# Side-chain replacements in a minibinder against a VapC family toxin

The target is a type II toxin-antitoxin system VapC family toxin from Pseudomonadota.

Target sequence: MRCLLDTHLLLRLLAAPERVPGSERERLQRGSVVFYSVASLREIALERSLGRLAFDPETVAGHAERGGFLRVGIEPRHVDQVARLPWQHRDPFDRLLVAQSIAEPLTLLTVDRQLGAYGSTVRVLAT

Starting binder sequence: NNEEELVRVKVKFKVGDEEYTVEGVEFTRSELEDREKLERHAKFSIISRLRKLGYEVDPNTRVKIKLEAGDRVFYFKLKGDKATLVKVEN

All structures and effects described here come from computation rather than experiment.

## Glu31Leu and Arg51Lys

The first mutant of the binder has leucine in place of Glu31 and lysine in place of Arg51. These helical residues form salt bridges with target Arg2 and Glu65, respectively, and Arg51 also rests against target Leu70. In this model, the replacements appear to leave the binder worse at binding. No reliable binding mode emerges. Leucine cannot pair with arginine, which may contribute, but the parent sequence stays without either change being tested alone.

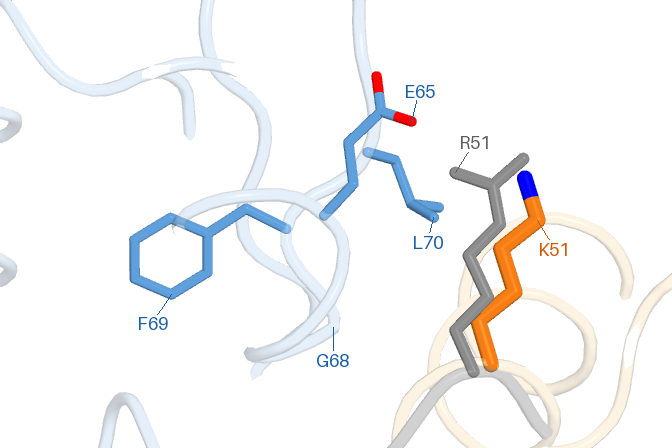
Arg51Lys overlaid on the parent pose near target Glu65 and Leu70, with the old side chain gray, the new one orange and target residues blue. The close-ups each come from a single predicted structure, whose polar contacts are dashed; the discussion ignores those that don't recur across predictions.

## Gly24Asn and Glu26Tyr

Asparagine stands in place of Gly24, which grazes target Arg30 and Gly31, and tyrosine in place of Glu26. From the binder's second strand, Glu26 makes backbone hydrogen bonds with target Met1 and Gly31, a hydrogen bond with Ser32 and a salt bridge with Arg27. With these replacements, the modelled complex seems more loosely bound. Its geometry is uncertain; added bulk or lost charge could be responsible.

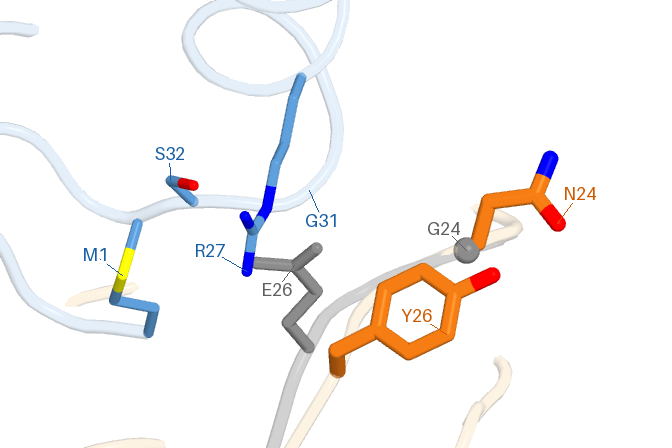
Glu26Tyr and Gly24Asn overlaid on the parent pose near target Met1, Arg27 and Gly31.

## Glu26Asp and Lys52Ala

This mutant has aspartate in place of Glu26 and alanine in place of Lys52, which hydrogen-bonds to the backbone of target Gln29 and lies against Gly67 and Gly68. Within the binder, the changes decrease predicted affinity. No dependable pose results. Aspartate keeps the charge with less reach, while alanine cannot supply lysine's hydrogen bond.

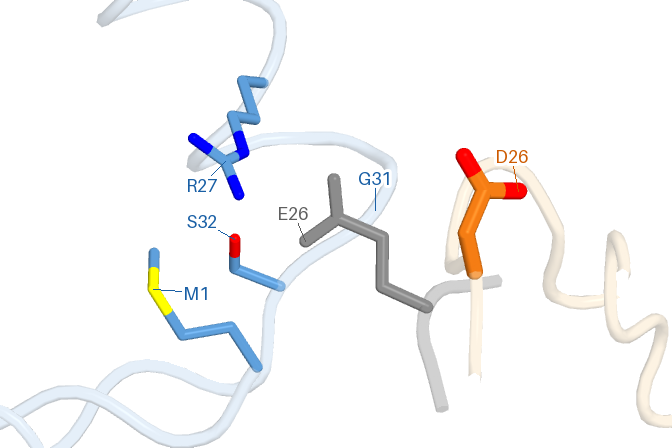
Glu26Asp overlaid on the parent pose near target Arg27 and Ser32.

## Glu26Leu and Ser48Tyr

Leucine in place of Glu26 accompanies tyrosine in place of Ser48, a second-helix residue that touches target Leu70 and hydrogen-bonds to the Gly68 backbone. The model suggests poorer binding and leaves the placement unresolved. Leucine forfeits a charge, and tyrosine may crowd serine's close approach.

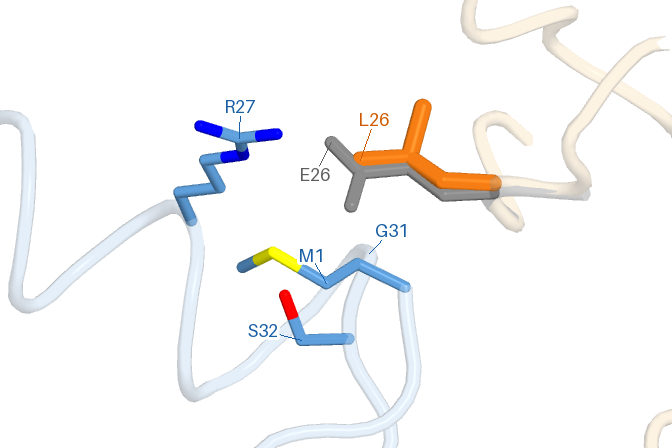
Glu26Leu overlaid on the parent pose near target Arg27 and Gly31.

## Phe44Leu

Leucine goes in place of Phe44, which packs from the second helix against target Arg2, Phe35 and Leu70. With this replacement, the predicted complex seems more tightly bound. Leu44 retains the Phe35 and Leu70 contacts, although binder Arg51 loses its partners and binder Arg8 approaches the like-charged target Arg27. The contacts do not readily explain the gain; perhaps a smaller side chain seats more easily. This mutant becomes the parent sequence.

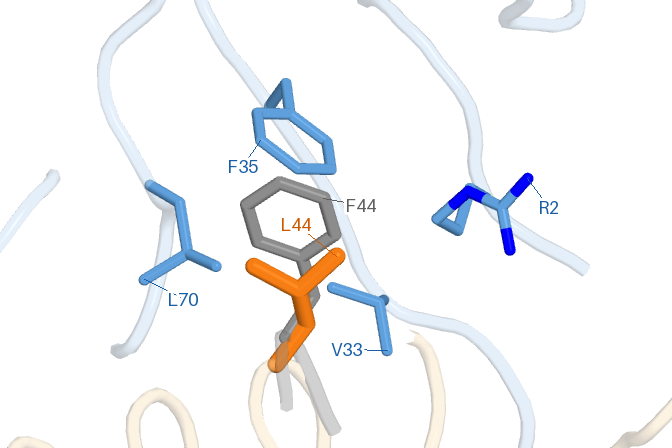
Phe44Leu beside target Arg2, Phe35 and Leu70.

## His41Trp

Here tryptophan is in place of His41, which hydrogen-bonds to target Arg2 and lies against it and Val33. The change sharply decreases predicted affinity. No credible pose remains, plausibly because the larger ring does not fit. The parent sequence is retained.

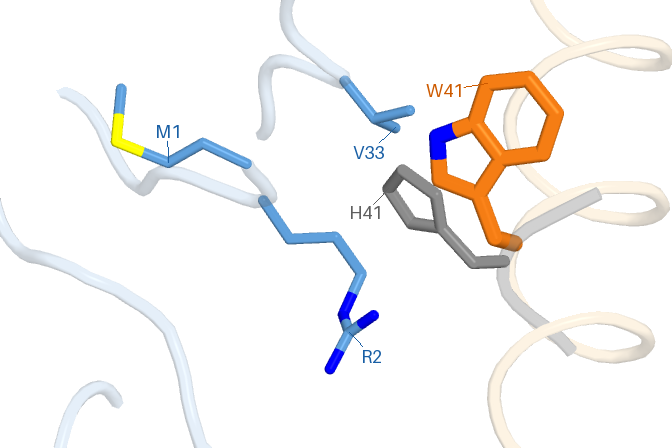
His41Trp overlaid on the parent pose near target Arg2 and Val33.

## Glu26Arg

Arginine in place of Glu26 reverses the charge of the residue paired with target Arg27. In this model, the binder appears much worse at binding. Its position is undefined, and repulsion from the target's arginines is a likely cause.

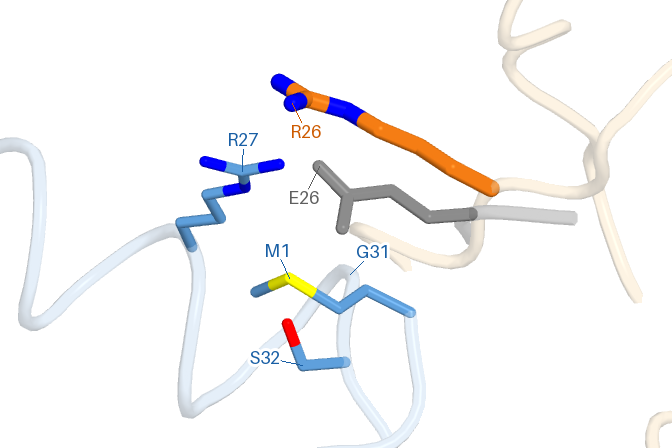
Glu26Arg overlaid on the parent pose near target Met1 and Arg27.

## Ser45Ala and Arg49Met

The second helix receives alanine in place of Ser45, which brushes target Val33, and methionine in place of Arg49, which hydrogen-bonds to the backbone of target Arg30. With both, the modelled complex seems far more tightly bound.

Ala45 still only brushes Val33, and Met49 finds no lasting partner. The binder shifts: its Thr28 meets target Pro105, while its Glu26 trades the Arg27 salt bridge and earlier backbone pairing for packing and a hydrogen bond at target Arg2. Alanine favors helices, and methionine removes a positive charge near an arginine-rich surface, so either could help. Both enter the parent sequence.

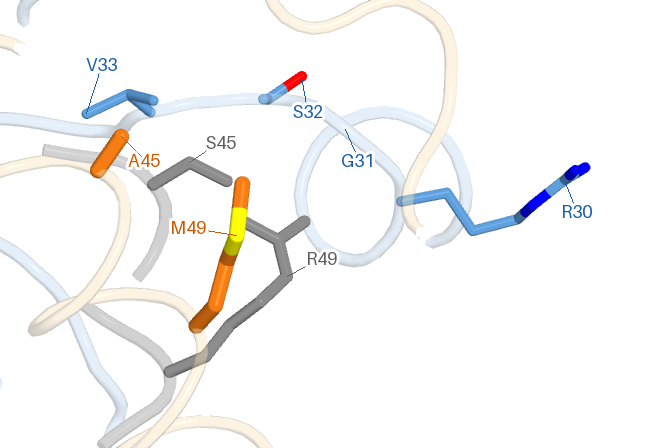
Arg49Met and Ser45Ala near target Arg30 and Val33.

## Leu6Val and Glu26Val

Valine is placed at two strand positions, in place of Leu6, which skims target Arg2, and of Glu26, now against target Met1 and Arg2. Together they greatly decrease predicted affinity. The pose is unreliable, possibly because short, nonpolar valine cannot reproduce glutamate's interactions.

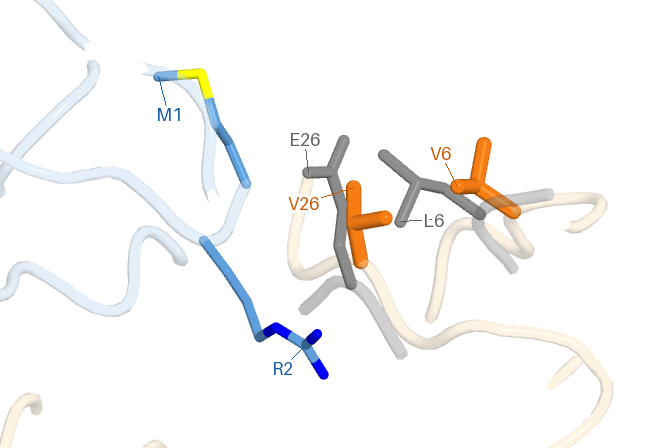
Glu26Val and Leu6Val near target Met1 and Arg2.

## Thr28Phe and Ser48Phe

Phenylalanine appears in place of both Thr28, against target Pro105, and Ser48, hydrogen-bonded to the backbone of target Gly68. In this model, binding appears much poorer. No clear arrangement emerges. As with tyrosine earlier, a ring at position 48 may be too large, though neither is tested alone.

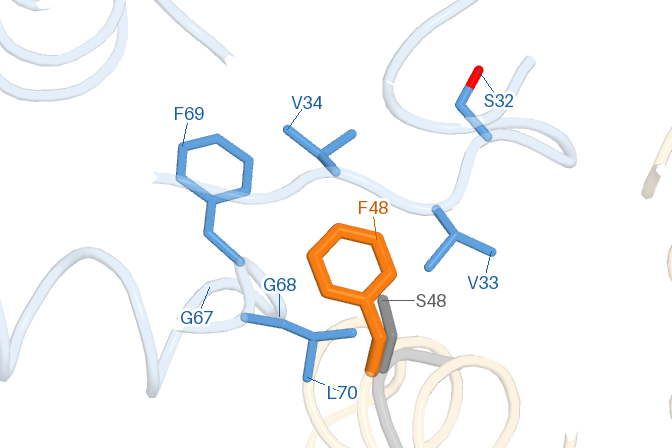
Ser48Phe overlaid on the parent pose near target Gly68 and Leu70.

## Glu26Asp and Arg40Pro

Aspartate in place of Glu26, beside target Met1 and Arg2, joins proline in place of Arg40, near the like-charged target Arg77. The modelled complex seems far looser, and its geometry is doubtful. Proline may disrupt the binder's second helix, and aspartate may fall short.

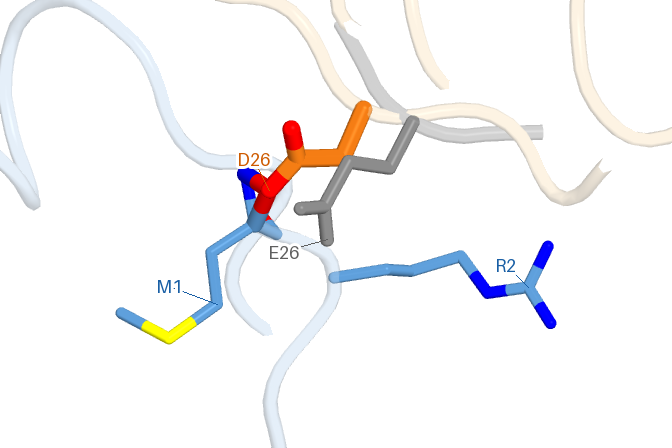
Glu26Asp near target Met1 and Arg2.

## Val25Gln and Glu26Tyr

Glutamine in place of Val25, lightly touching target Gly31 and Val33, accompanies tyrosine in place of Glu26, at target Met1 and Arg2. Predicted affinity falls steeply, with no settled pose. Losing strand-favoring valine could compound the loss of the acid.

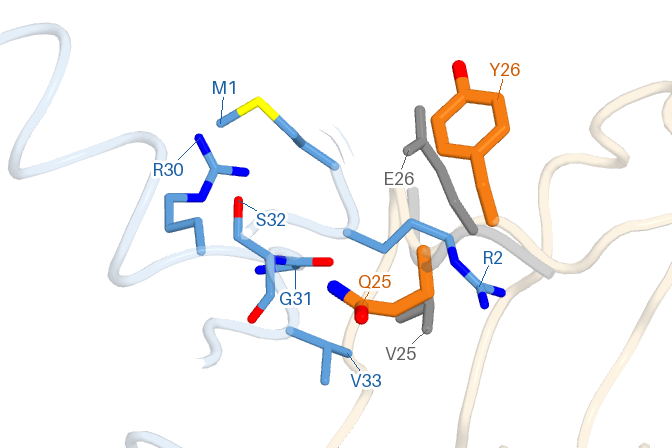
Glu26Tyr and Val25Gln overlaid on the parent pose near target Arg2 and Val33.

## His41Trp in the shifted pose

Tryptophan again stands in place of His41, which now only grazes target Arg2. In this model, it appears to leave the binder much worse at binding. The placement is unresolved. Since little contact is lost, tryptophan's bulk is the likelier problem.

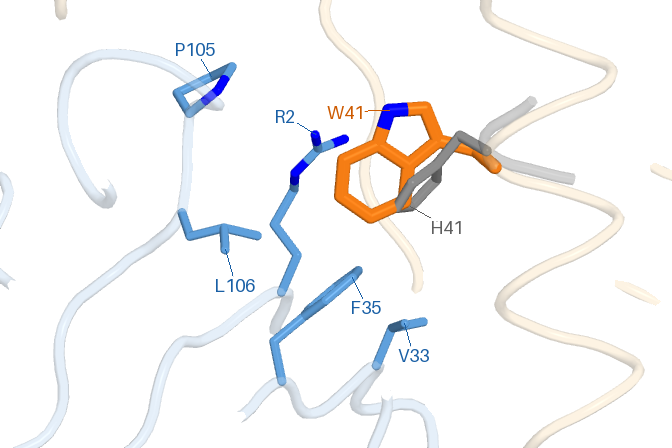
His41Trp overlaid on the parent pose near target Arg2 and Pro105.

## Leu44Glu and Pro59Glu

Glutamate goes in place of both Leu44, against target Phe35 and Leu70, and Pro59, a loop residue without a steady target partner. With these replacements, the predicted complex seems more tightly bound.

Glu44 forms a salt bridge with target Arg2 while packing against Val33, Phe35 and Leu70; Glu59 remains unengaged. The binder shifts again, releasing target Pro105, and its Glu26 leaves Arg2 to regain the Met1 backbone bond and Arg27 salt bridge. Glutamate plausibly suits position 44 because its methylenes cover nonpolar surface while its tip pairs with arginine, although Glu59 may also contribute. Both join the parent sequence.

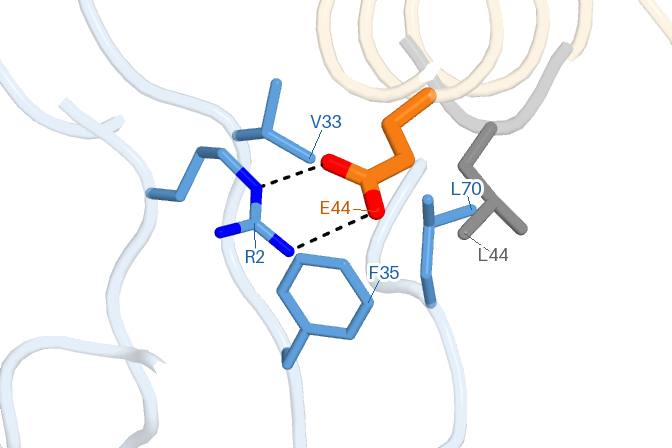
Leu44Glu beside target Arg2, Val33, Phe35 and Leu70.

## Leu6Met and Arg40Tyr

Methionine is in place of Leu6, now skimming target Arg27, and tyrosine in place of Arg40, which lies against target Arg2 despite their like charges. The changes greatly decrease predicted affinity. No trustworthy pose remains, and the contacts offer no clear explanation.

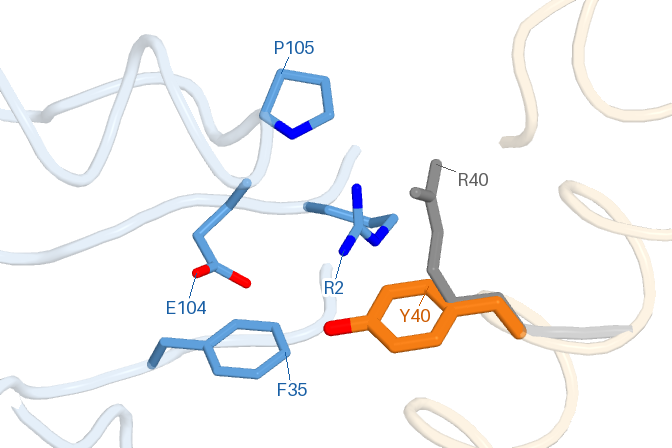
Arg40Tyr overlaid on the parent pose near target Arg2 and Glu104.

## Leu6Thr and Glu23Lys

Threonine in place of Leu6 and lysine in place of Glu23 alter strand residues that only brush target Arg27 and Arg30, respectively. The model suggests much poorer binding and cannot place the binder reliably. The charge reversal is one suspect.

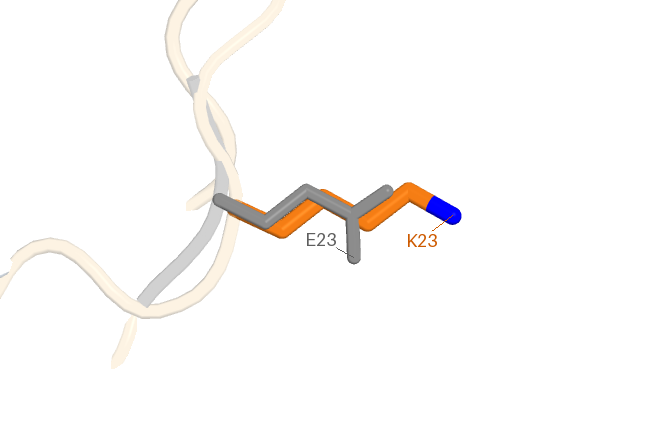
Glu23Lys overlaid on the parent pose, with no target residue close enough to draw.

## Glu23Lys

Lysine in place of Glu23, at the fringe near target Arg30, is the sole replacement. The modelled complex seems far more loosely bound, with no definite pose. The reversal therefore suffices, perhaps through longer-range repulsion from the target's arginines.

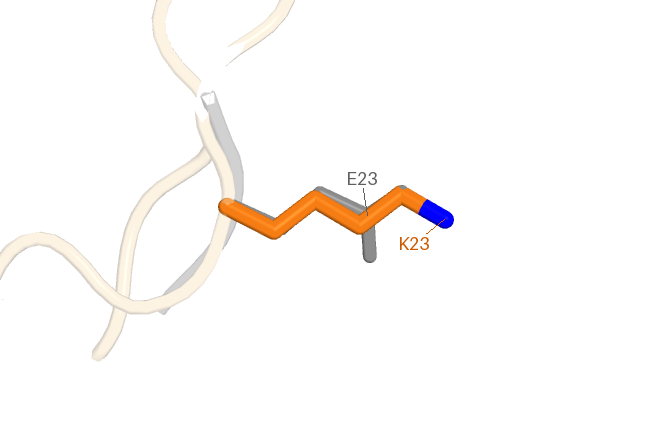
Glu23Lys alone, overlaid on the parent pose, with no target residue near enough to show.

## Arg40Glu and His41Leu

Glutamate in place of Arg40 and leucine in place of His41 change two residues resting against target Arg2. Predicted affinity drops sharply, and the pose is uncertain. An acid might be expected to suit Arg2, so losing histidine may matter, but the effects cannot be separated. The parent sequence stands.

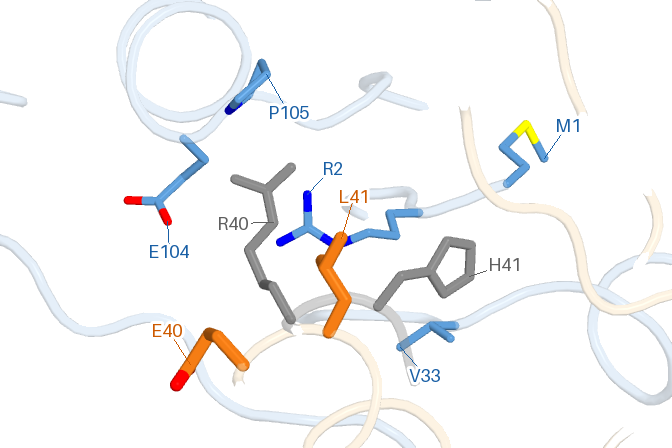
Arg40Glu and His41Leu near target Arg2 and Glu104.

## What the predictions favor

The best design carries Glu44, Ala45, Met49 and Glu59. It has a well-defined modelled interface and is predicted to bind far better than the starting binder.

Final sequence: NNEEELVRVKVKFKVGDEEYTVEGVEFTRSELEDREKLERHAKEAIISMLRKLGYEVDENTRVKIKLEAGDRVFYFKLKGDKATLVKVEN

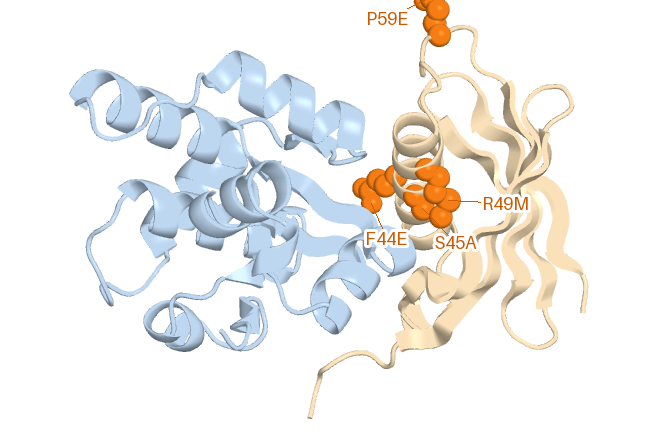
The final complex, with the target pale blue, the binder pale orange and side chains differing from the start as orange spheres.

The predictions favor a binder that meets this target's arginines with acids and its backbone with hydrogen bonds. Binder Glu26 anchors a strand at target Met1, Arg27 and Gly31. On the helix, Glu44 combines charge pairing at target Arg2 with packing over Val33, Phe35 and Leu70. Binder Arg40 and His41 also rest against Arg2, while small Ser48 and long Lys52 reach the target backbone at Gly68 and Gln29. Alanine at 45 and uncharged methionine at 49 are favored as a pair.

The clearest things to avoid are positive charge at binder positions 23 and 26 and tryptophan at 41. Aromatic rings at 48, other substitutes for Glu26 and replacements of Arg40 also fare poorly, though only paired changes support those cautions.